# Designing a nanobody against a Niveispirillum DUF4878 protein

The target is a DUF4878 domain-containing protein from Niveispirillum: MKMTTMGGRMLAAVSLLALAGCGGEPSEGDMRDALQAQIDQANKMAAAYGATGAKTVLEDFKKVGCAKAEGTAAYACTVTVRMKGPMVDASGTTEMRFAKGEDGWVVVQ

The starting nanobody, numbered sequentially along its chain: QLQLVESGGGLVQAGGSMRLSCAASRNIDNYSIGWHRQAPGKQRELVAKIYETTATYADSVKGRFTISRDNTKNTVYLQMNSLKVEDTAVYYCAALHITTMGYYWGQGTQVTVSS

This is the structural model for those sequences.
Amino acid sequence: MKMTTMGGRMLAAVSLLALAGCGGEPSEGDMRDALQAQIDQANKMAAAYGATGAKTVLEDFKKVGCAKAEGTAAYACTVTVRMKGPMVDASGTTEMRFAKGEDGWVVVQ
Amino acid sequence: QLQLVESGGGLVQAGGSMRLSCAASRNIDNYSIGWHRQAPGKQRELVAKIYETTATYADSVKGRFTISRDNTKNTVYLQMNSLKVEDTAVYYCAALHITTMGYYWGQGTQVTVSS
């Protein structure tokens, strides 16, 4: 089930999160950088195993919104992404989770 | 952490058939899973990939190889028909998690096609 919200429900959730945390959630740049780091690691691993051909590329990334998961340090964020590579060709809106690590934001499960 | 174990390789005559299996240690939903092969002195190449119900193939194997999956067994198969000496390689199973980009490889299974 996709976390894409119906119009009115998304607006209500976003309003509550804005009141709860100024500057607490990841920015679009933070999330793009976290995902790019995972893509770089995947490309590095493929190269180390001798796999060649086109790398996985992040072609577009947009932040739609985030909600803090109660009782965790993670944010559940709705994002629009486009990725293309030998093992992935994906475009659309999905939920991804991000947490602040010691060296910046990371993608988490 | 996803572990992948290939099996089913061996020696086969040209023109013959063989089926490889890739058993995953956990549920394979949300993974793109592919078979790569590497012949001595060559680069590793993707020969077949499956995500959900969509399969794609390298031109060199189209019409001869079929990739399929059984989610109840967390297993992906490569059916190889009309084998050629040029198909001789170590075959590796690889999986990429589509939202975290976690990437996992098996240890490989040897396929040797004799003339």

Every structure and binding effect described here is a computational prediction, not a measurement.

## Trial 1: Y51F

For the binder in complex with the target, Y51F is predicted to be an affinity-neutral swap. Neither ring at this CDR2 position makes steady contact with the target, so the tyrosine hydroxyl seems to contribute little. The starting design remains the incumbent, the best design so far.

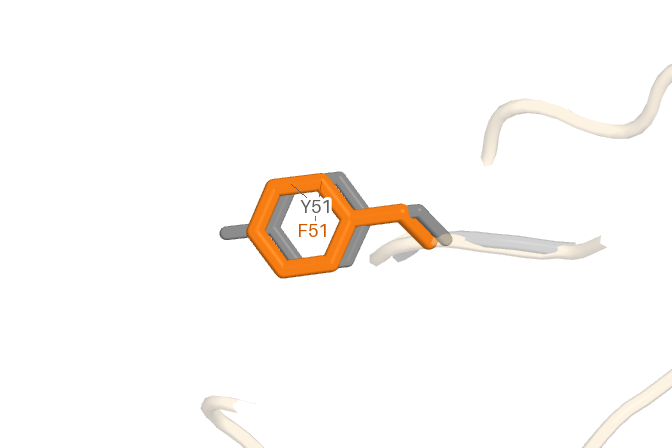
Y51F, with the old side chain gray and the new one orange; target residues, blue in close-ups, are too distant to appear here. The close-ups each come from a single predicted structure, whose polar contacts are dashed; the text counts only contacts that most of the models share.

## Trial 2: M101A/Y103A

If the binder takes on M101A/Y103A, its engagement with the target is expected to be severely impaired. In CDR3, M101 rests against target Q38, I39 and M83, while Y103 covers target A42, A46 and M87. The alanines keep only target I39, M83 and A42, although binder T99 picks up target T94. Uncompensated loss of packing is a plausible cause, but neither swap is tested alone. The pair is dropped.

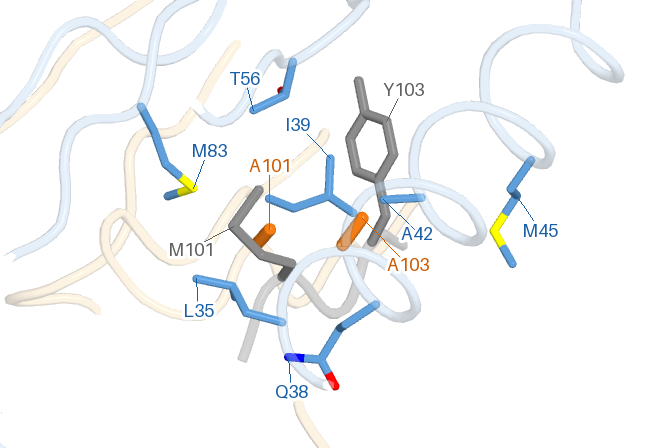
M101A/Y103A among target residues including Q38, I39, A42 and M83.

## Trial 3: L96V

L96V pushes predicted binding downward. Both side chains at this CDR3 position touch target M87 and V88, but the surroundings change. Binder T100 loses its backbone hydrogen bond to target Q38, and binder Y103 and W105 lose target A46 and A51, respectively. Binder M101 gains target L35 and V88. The shorter, β-branched valine may make the loop settle less favorably. Leucine stays.

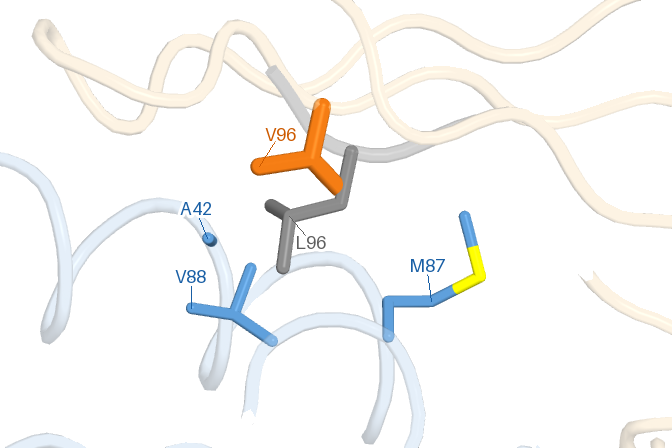
L96V beside target A42, M87 and V88.

## Trial 4: Y51F/T99N/G102Q/Y103A

For the Y51F/T99N/G102Q/Y103A variant, predicted affinity rises relative to the incumbent. In CDR3, T99 only grazes the target, whereas N99 hydrogen-bonds to the backbone of target E95, in a strand. Binder Q102 brushes target Q38, and binder F51 still has no steady partner. Binder A103 keeps target A42 but gives up A46 and M87.

Elsewhere, binder W105 takes over target A46, binder Q43 stops packing against target T52, and binder T100 loses its bond to target Q38. An amide suits an exposed strand backbone, making N99 an attractive explanation, though no swap is isolated. All four carry forward.

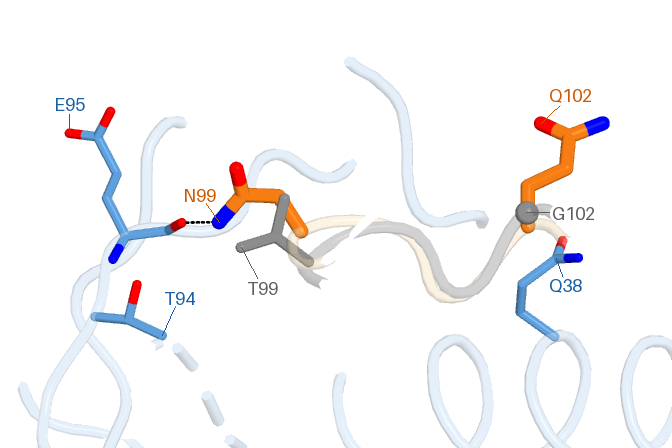
T99N/G102Q with target Q38, T94 and E95.

## Trial 5: S32I/H97Q

S32I/H97Q is predicted to leave the binder holding the target far less tightly. In the incumbent, S32 in CDR1 hydrogen-bonds to the backbone of target M87, and H97 in CDR3 both bonds to and lies against target Q109. Isoleucine has no hydroxyl to offer that backbone. However, the variant cannot be placed reliably on the target, and either swap could be responsible. Neither is kept.

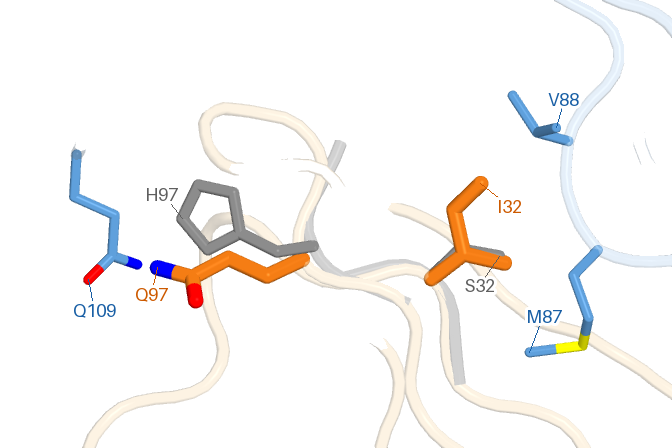
S32I/H97Q laid onto the incumbent's pose, near target M87, V88 and Q109.

## Trial 6: K49N/M101A

In the modelled complex, K49N/M101A is an affinity-enhancing change. Binder N49 in CDR2 touches target M87, as the lysine does. Binder A101 retains target I39 but gives up methionine's contacts with target L35, Q38 and M83. Meanwhile, binder A94 gains target M87, and binder Q102 settles against target Q38.

Removing a charge beside a methionine may help, or the shorter side chains may let their neighbors approach. Both swaps carry forward. The incumbent now contains both alanines from trial 2, a sign that their effect depends on the surrounding sequence.

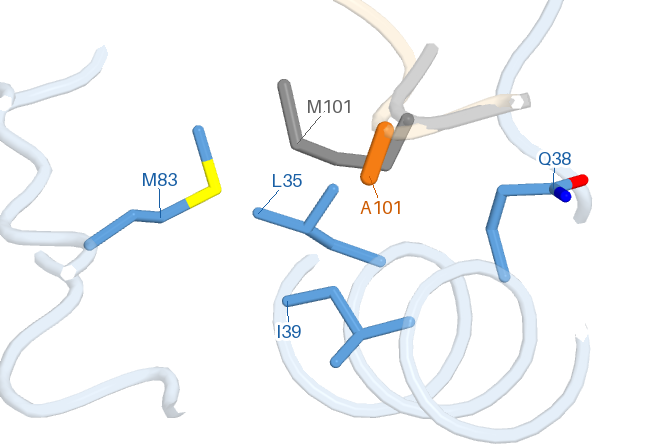
M101A with target L35, Q38, I39 and M83.

## Trial 7: L96H

If the binder takes on L96H, its predicted engagement is greatly impaired. Binder L96 lies against target V88, while the histidine variant has no dependable pose. A flat, polar ring is probably a poor substitute for leucine on this hydrophobic surface. The incumbent stands.

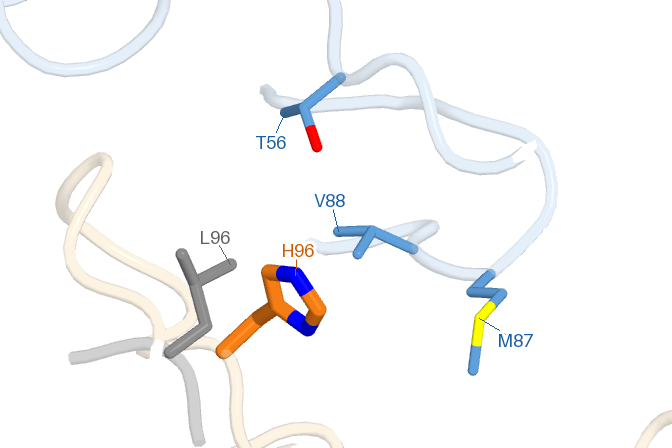
L96H near target T56, M87 and V88.

## Trial 8: I98K

I98K pushes computed binding sharply downward. I98 in CDR3 only skims target M83, V88 and M96, but all are nonpolar. The variant's placement is uncertain, so the cost of putting a charge among them is an inference. Even a light contact can apparently be demanding about chemistry. Isoleucine stays.

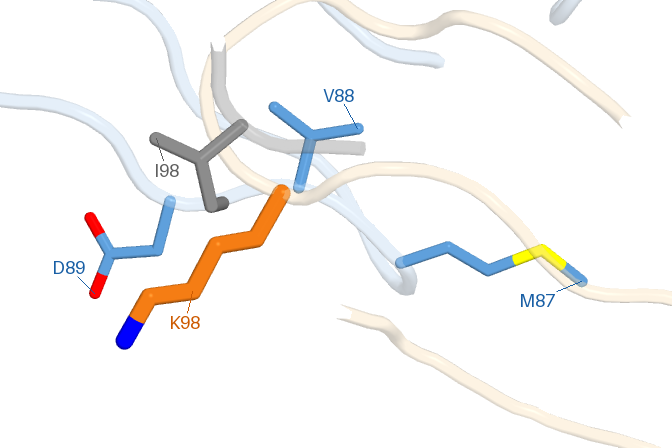
I98K near target M87, V88 and D89.

## Trial 9: Y31A/G34Y/A101V/Y104N

For Y31A/G34Y/A101V/Y104N, predicted affinity falls far below the incumbent's. Beforehand, binder Y31 and Y104 graze target Q109, binder G34 grazes target M87, and binder A101 meets target I39. No trustworthy complex emerges afterward. A tyrosine replacing glycine in CDR1 could crowd the interface, but its effect cannot be separated from the others. The set is discarded.

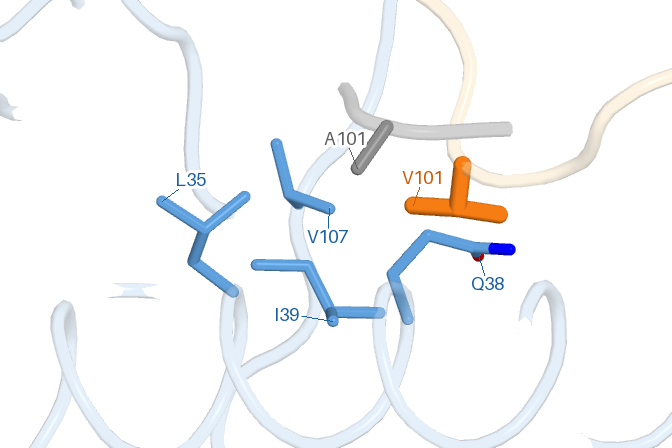
A101V laid onto the incumbent's pose, with target L35, Q38, I39 and V107.

## Trial 10: A94W

A94W is expected to leave the binder attached much less tightly. At the base of CDR3, alanine and tryptophan both touch target M87, so the contacts do not explain the drop. There may simply be too little room for an indole ring. Alanine is retained.

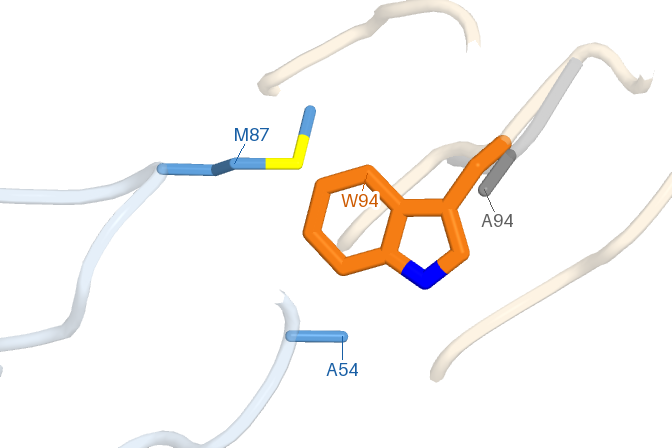
A94W beside target A54 and M87.

## Trial 11: N49I

In the predicted complex, N49I is a strongly affinity-reducing swap. Isoleucine keeps the contact with target M87, but framework L46 of the binder loses its own, and binder N99 loses its bond to the backbone of target E95. The branched side chain may disturb how the binder sits, despite offering a hydrophobic partner to methionine. Asparagine stays.

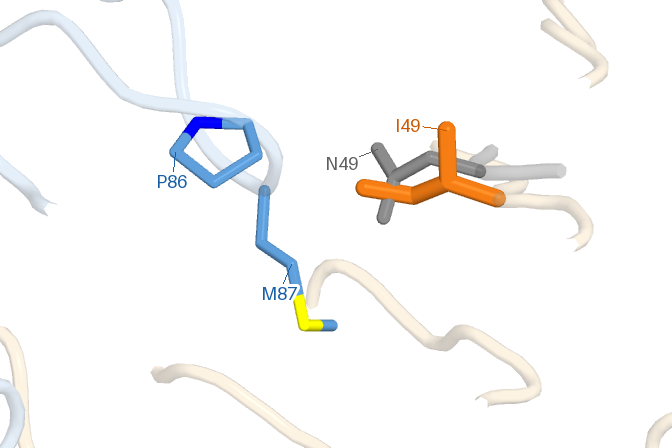
N49I beside target P86 and M87.

## Trial 12: S32L

With S32L, the binder's engagement is predicted to be badly impaired. Leucine cannot reproduce serine's hydrogen bond to the backbone of target M87, and the variant finds no convincing pose. Unlike trial 5, this isolates position 32. Both results suggest a need for serine's hydroxyl, its small size, or both. The incumbent is unchanged.

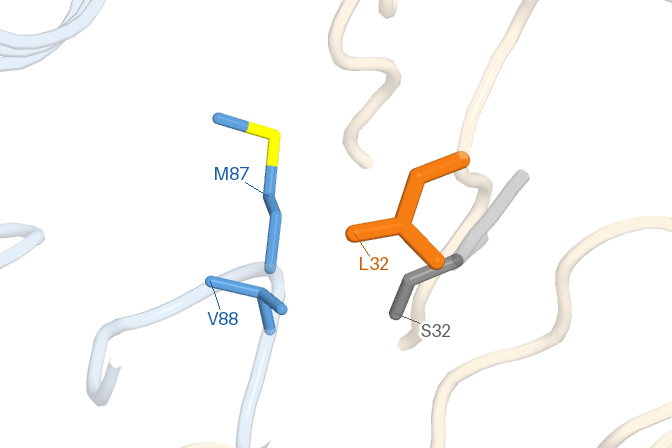
S32L with target M87 and V88.

## Trial 13: Y31F/I33F/A101G/A103L

Y31F/I33F/A101G/A103L drives modelled binding steeply downward. In the incumbent's CDR1, Y31 brushes target Q109 and I33 brushes target M87. In CDR3, A101 and A103 sit against target I39 and A42 on a helix. The variant's pose is too uncertain to show new contacts. Added bulk or a more flexible loop could be at fault, and none of the swaps is adopted here.

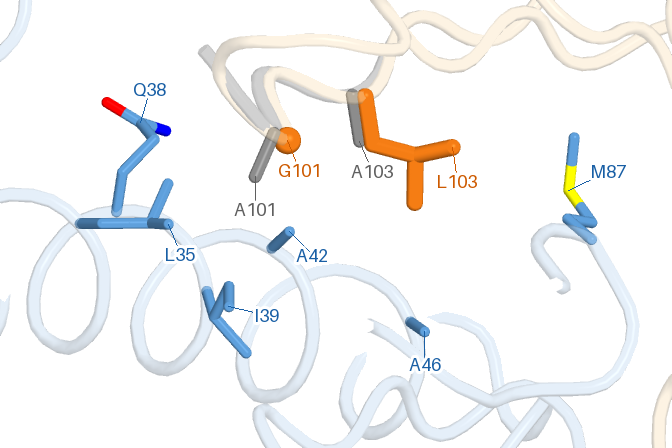
A101G/A103L laid onto the incumbent's pose, with target residues including I39, A42, A46 and M87.

## Trial 14: L96I/A101L

For L96I/A101L, computed affinity falls a long way. Binder I96 touches target M87 as well as V88, and binder L101 extends from target I39 to Q38 and A42. The pose also shifts. Binder S32 moves its hydrogen bond from the backbone of target M87 to that of D89 and meets target V88, while binder N30 bonds to target T94.

In the binder's framework, R44 loses its packing against target Y49 and its backbone pairing with target G50. The local gains seem to come at the expense of the overall fit, and the pair is rejected.

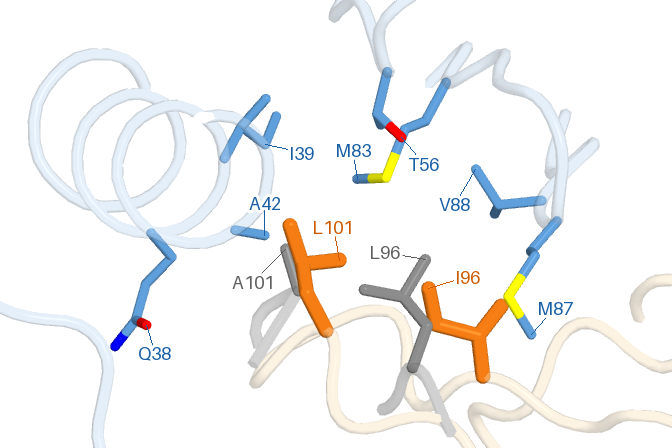
L96I/A101L among target residues including Q38, I39, A42, M87 and V88.

## Trial 15: N49K/A101V

N49K/A101V is predicted to leave the binder gripping the target far more loosely. Binder K49 still touches target M87, and binder V101 adds target M83 to I39, but binder A94 loses target M87. That contact appears in trial 6, when these same positions shrink, which suggests that the compact pair lets the binder seat better. Their separate roles remain unresolved, and N49 and A101 stay.

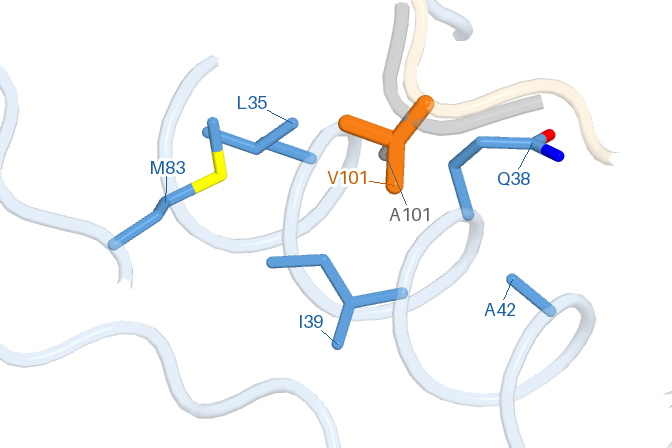
A101V with target L35, Q38, I39, A42 and M83.

## Trial 16: Y31F

For the modelled complex, Y31F is an affinity-enhancing swap. The CDR1 tyrosine grazes target Q109, while phenylalanine has no steady partner. Elsewhere, binder S32, H36 and F51 gain packing against target V88, P86 and A90, respectively. Binder L46 and A94 lose target M87, and binder A101 loses target I39.

The benefit therefore looks indirect, perhaps a better fit along target P86 to A90. Y31F joins the incumbent. It also belongs to the rejected set in trial 13, so a group's outcome is no verdict on each member.

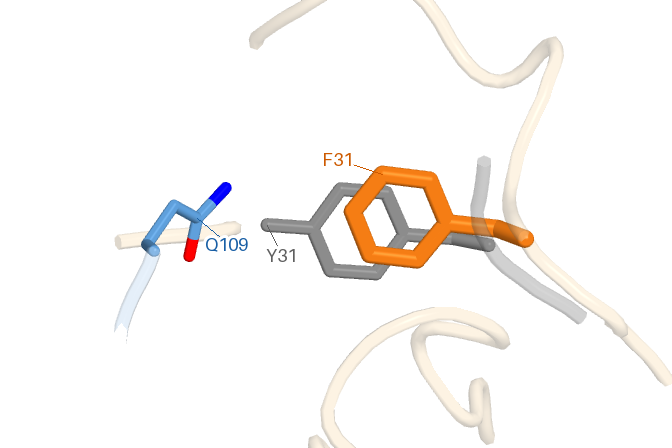
Y31F near target Q109.

## Trial 17: F51Y

If the binder takes on F51Y, its engagement is expected to be about the same. Either ring rests against target A90. As in trial 1, the hydroxyl seems unimportant, even though this position now reaches the target. The incumbent keeps F51.

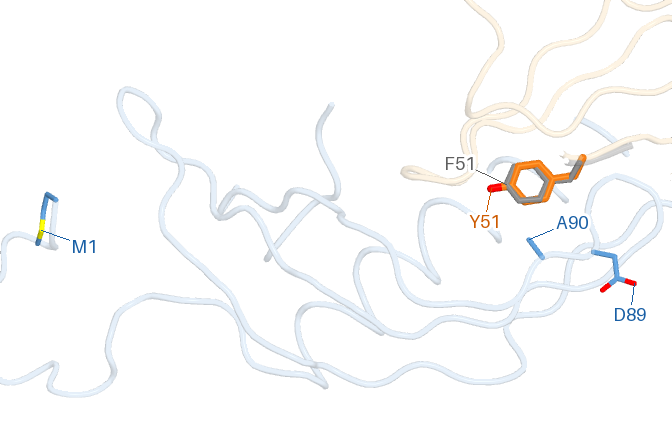
F51Y with target M1, D89 and A90.

## Trial 18: R26Y

R26Y pushes predicted binding downward. Both residues at this CDR1 position merely skim target Q109. Binder Q102 gains packing against target Q38, but the contacts with target P86, V88 and A90 acquired in trial 16 disappear. Their loss may account for the decline, and arginine stays.

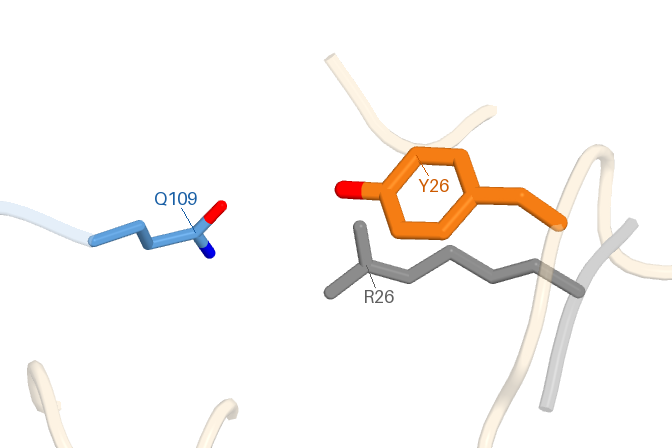
R26Y near target Q109.

## Trial 19: L96Q

For L96Q, predicted affinity falls sharply relative to the incumbent. Glutamine keeps target V88 and adds a hydrogen bond to target T56. Binder L46 and A94 regain target M87, and the backbone of binder T100 bonds again to target Q38. However, binder S32, H36 and F51 lose their packing along target P86 to A90. The new bonds probably cannot repay that loss and the cost of placing an amide in nonpolar surroundings. Leucine is retained.

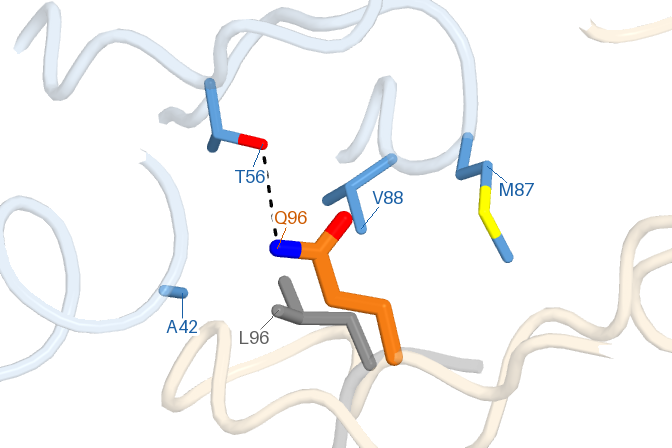
L96Q with target A42, T56, M87 and V88.

## The final design and what this target wants

The best design is the incumbent from trial 16, which carries Y31F/K49N/Y51F/T99N/M101A/G102Q/Y103A. It is predicted to bind far better than the start, with a confidently modelled interface.

Its sequence is: QLQLVESGGGLVQAGGSMRLSCAASRNIDNFSIGWHRQAPGKQRELVANIFETTATYADSVKGRFTISRDNTKNTVYLQMNSLKVEDTAVYYCAALHINTAQAYWGQGTQVTVSS

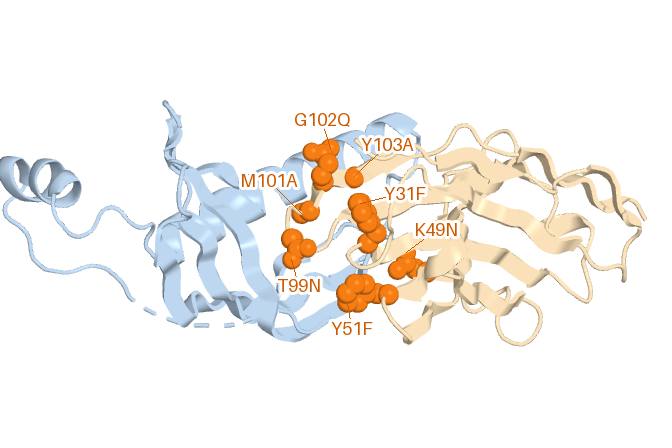
The final complex, with the target pale blue, the binder pale orange and the side chains that differ from the start as orange spheres.

The predictions favor a close fit along the largely hydrophobic target stretch from M83 to A90. Binder S32 supplies a small hydrogen-bonding side chain for the backbone of target M87, while binder L96 and I98 supply aliphatic packing for target V88 and M83. Binder H36 and L46 meet target P86, and either phenylalanine or tyrosine at binder position 51 serves target A90.

Along the target's helical face, the favored binder combines small A101 and A103 with Q102, which hydrogen-bonds to target Q38. The large framework ring of binder W105 covers target M45, A46, Y49 and M87. Binder Q43 and R44 hydrogen-bond to target T52 and to the backbone of target Y49 and G50, though these framework positions are never varied. On the strand side, the amide of binder N99 bonds to target T94 and the E95 backbone, and binder T100 rests on target V107.

The predictions also prefer phenylalanine to tyrosine at binder position 31, arginine to tyrosine at 26, and asparagine at 49 alongside alanine at 101. They disfavor bulky side chains at 32 and 94, isoleucine at 49, lysine at 98, and every tested variant that replaces L96. Above all, they favor preserving the fit of the whole interface over adding contacts at a single position.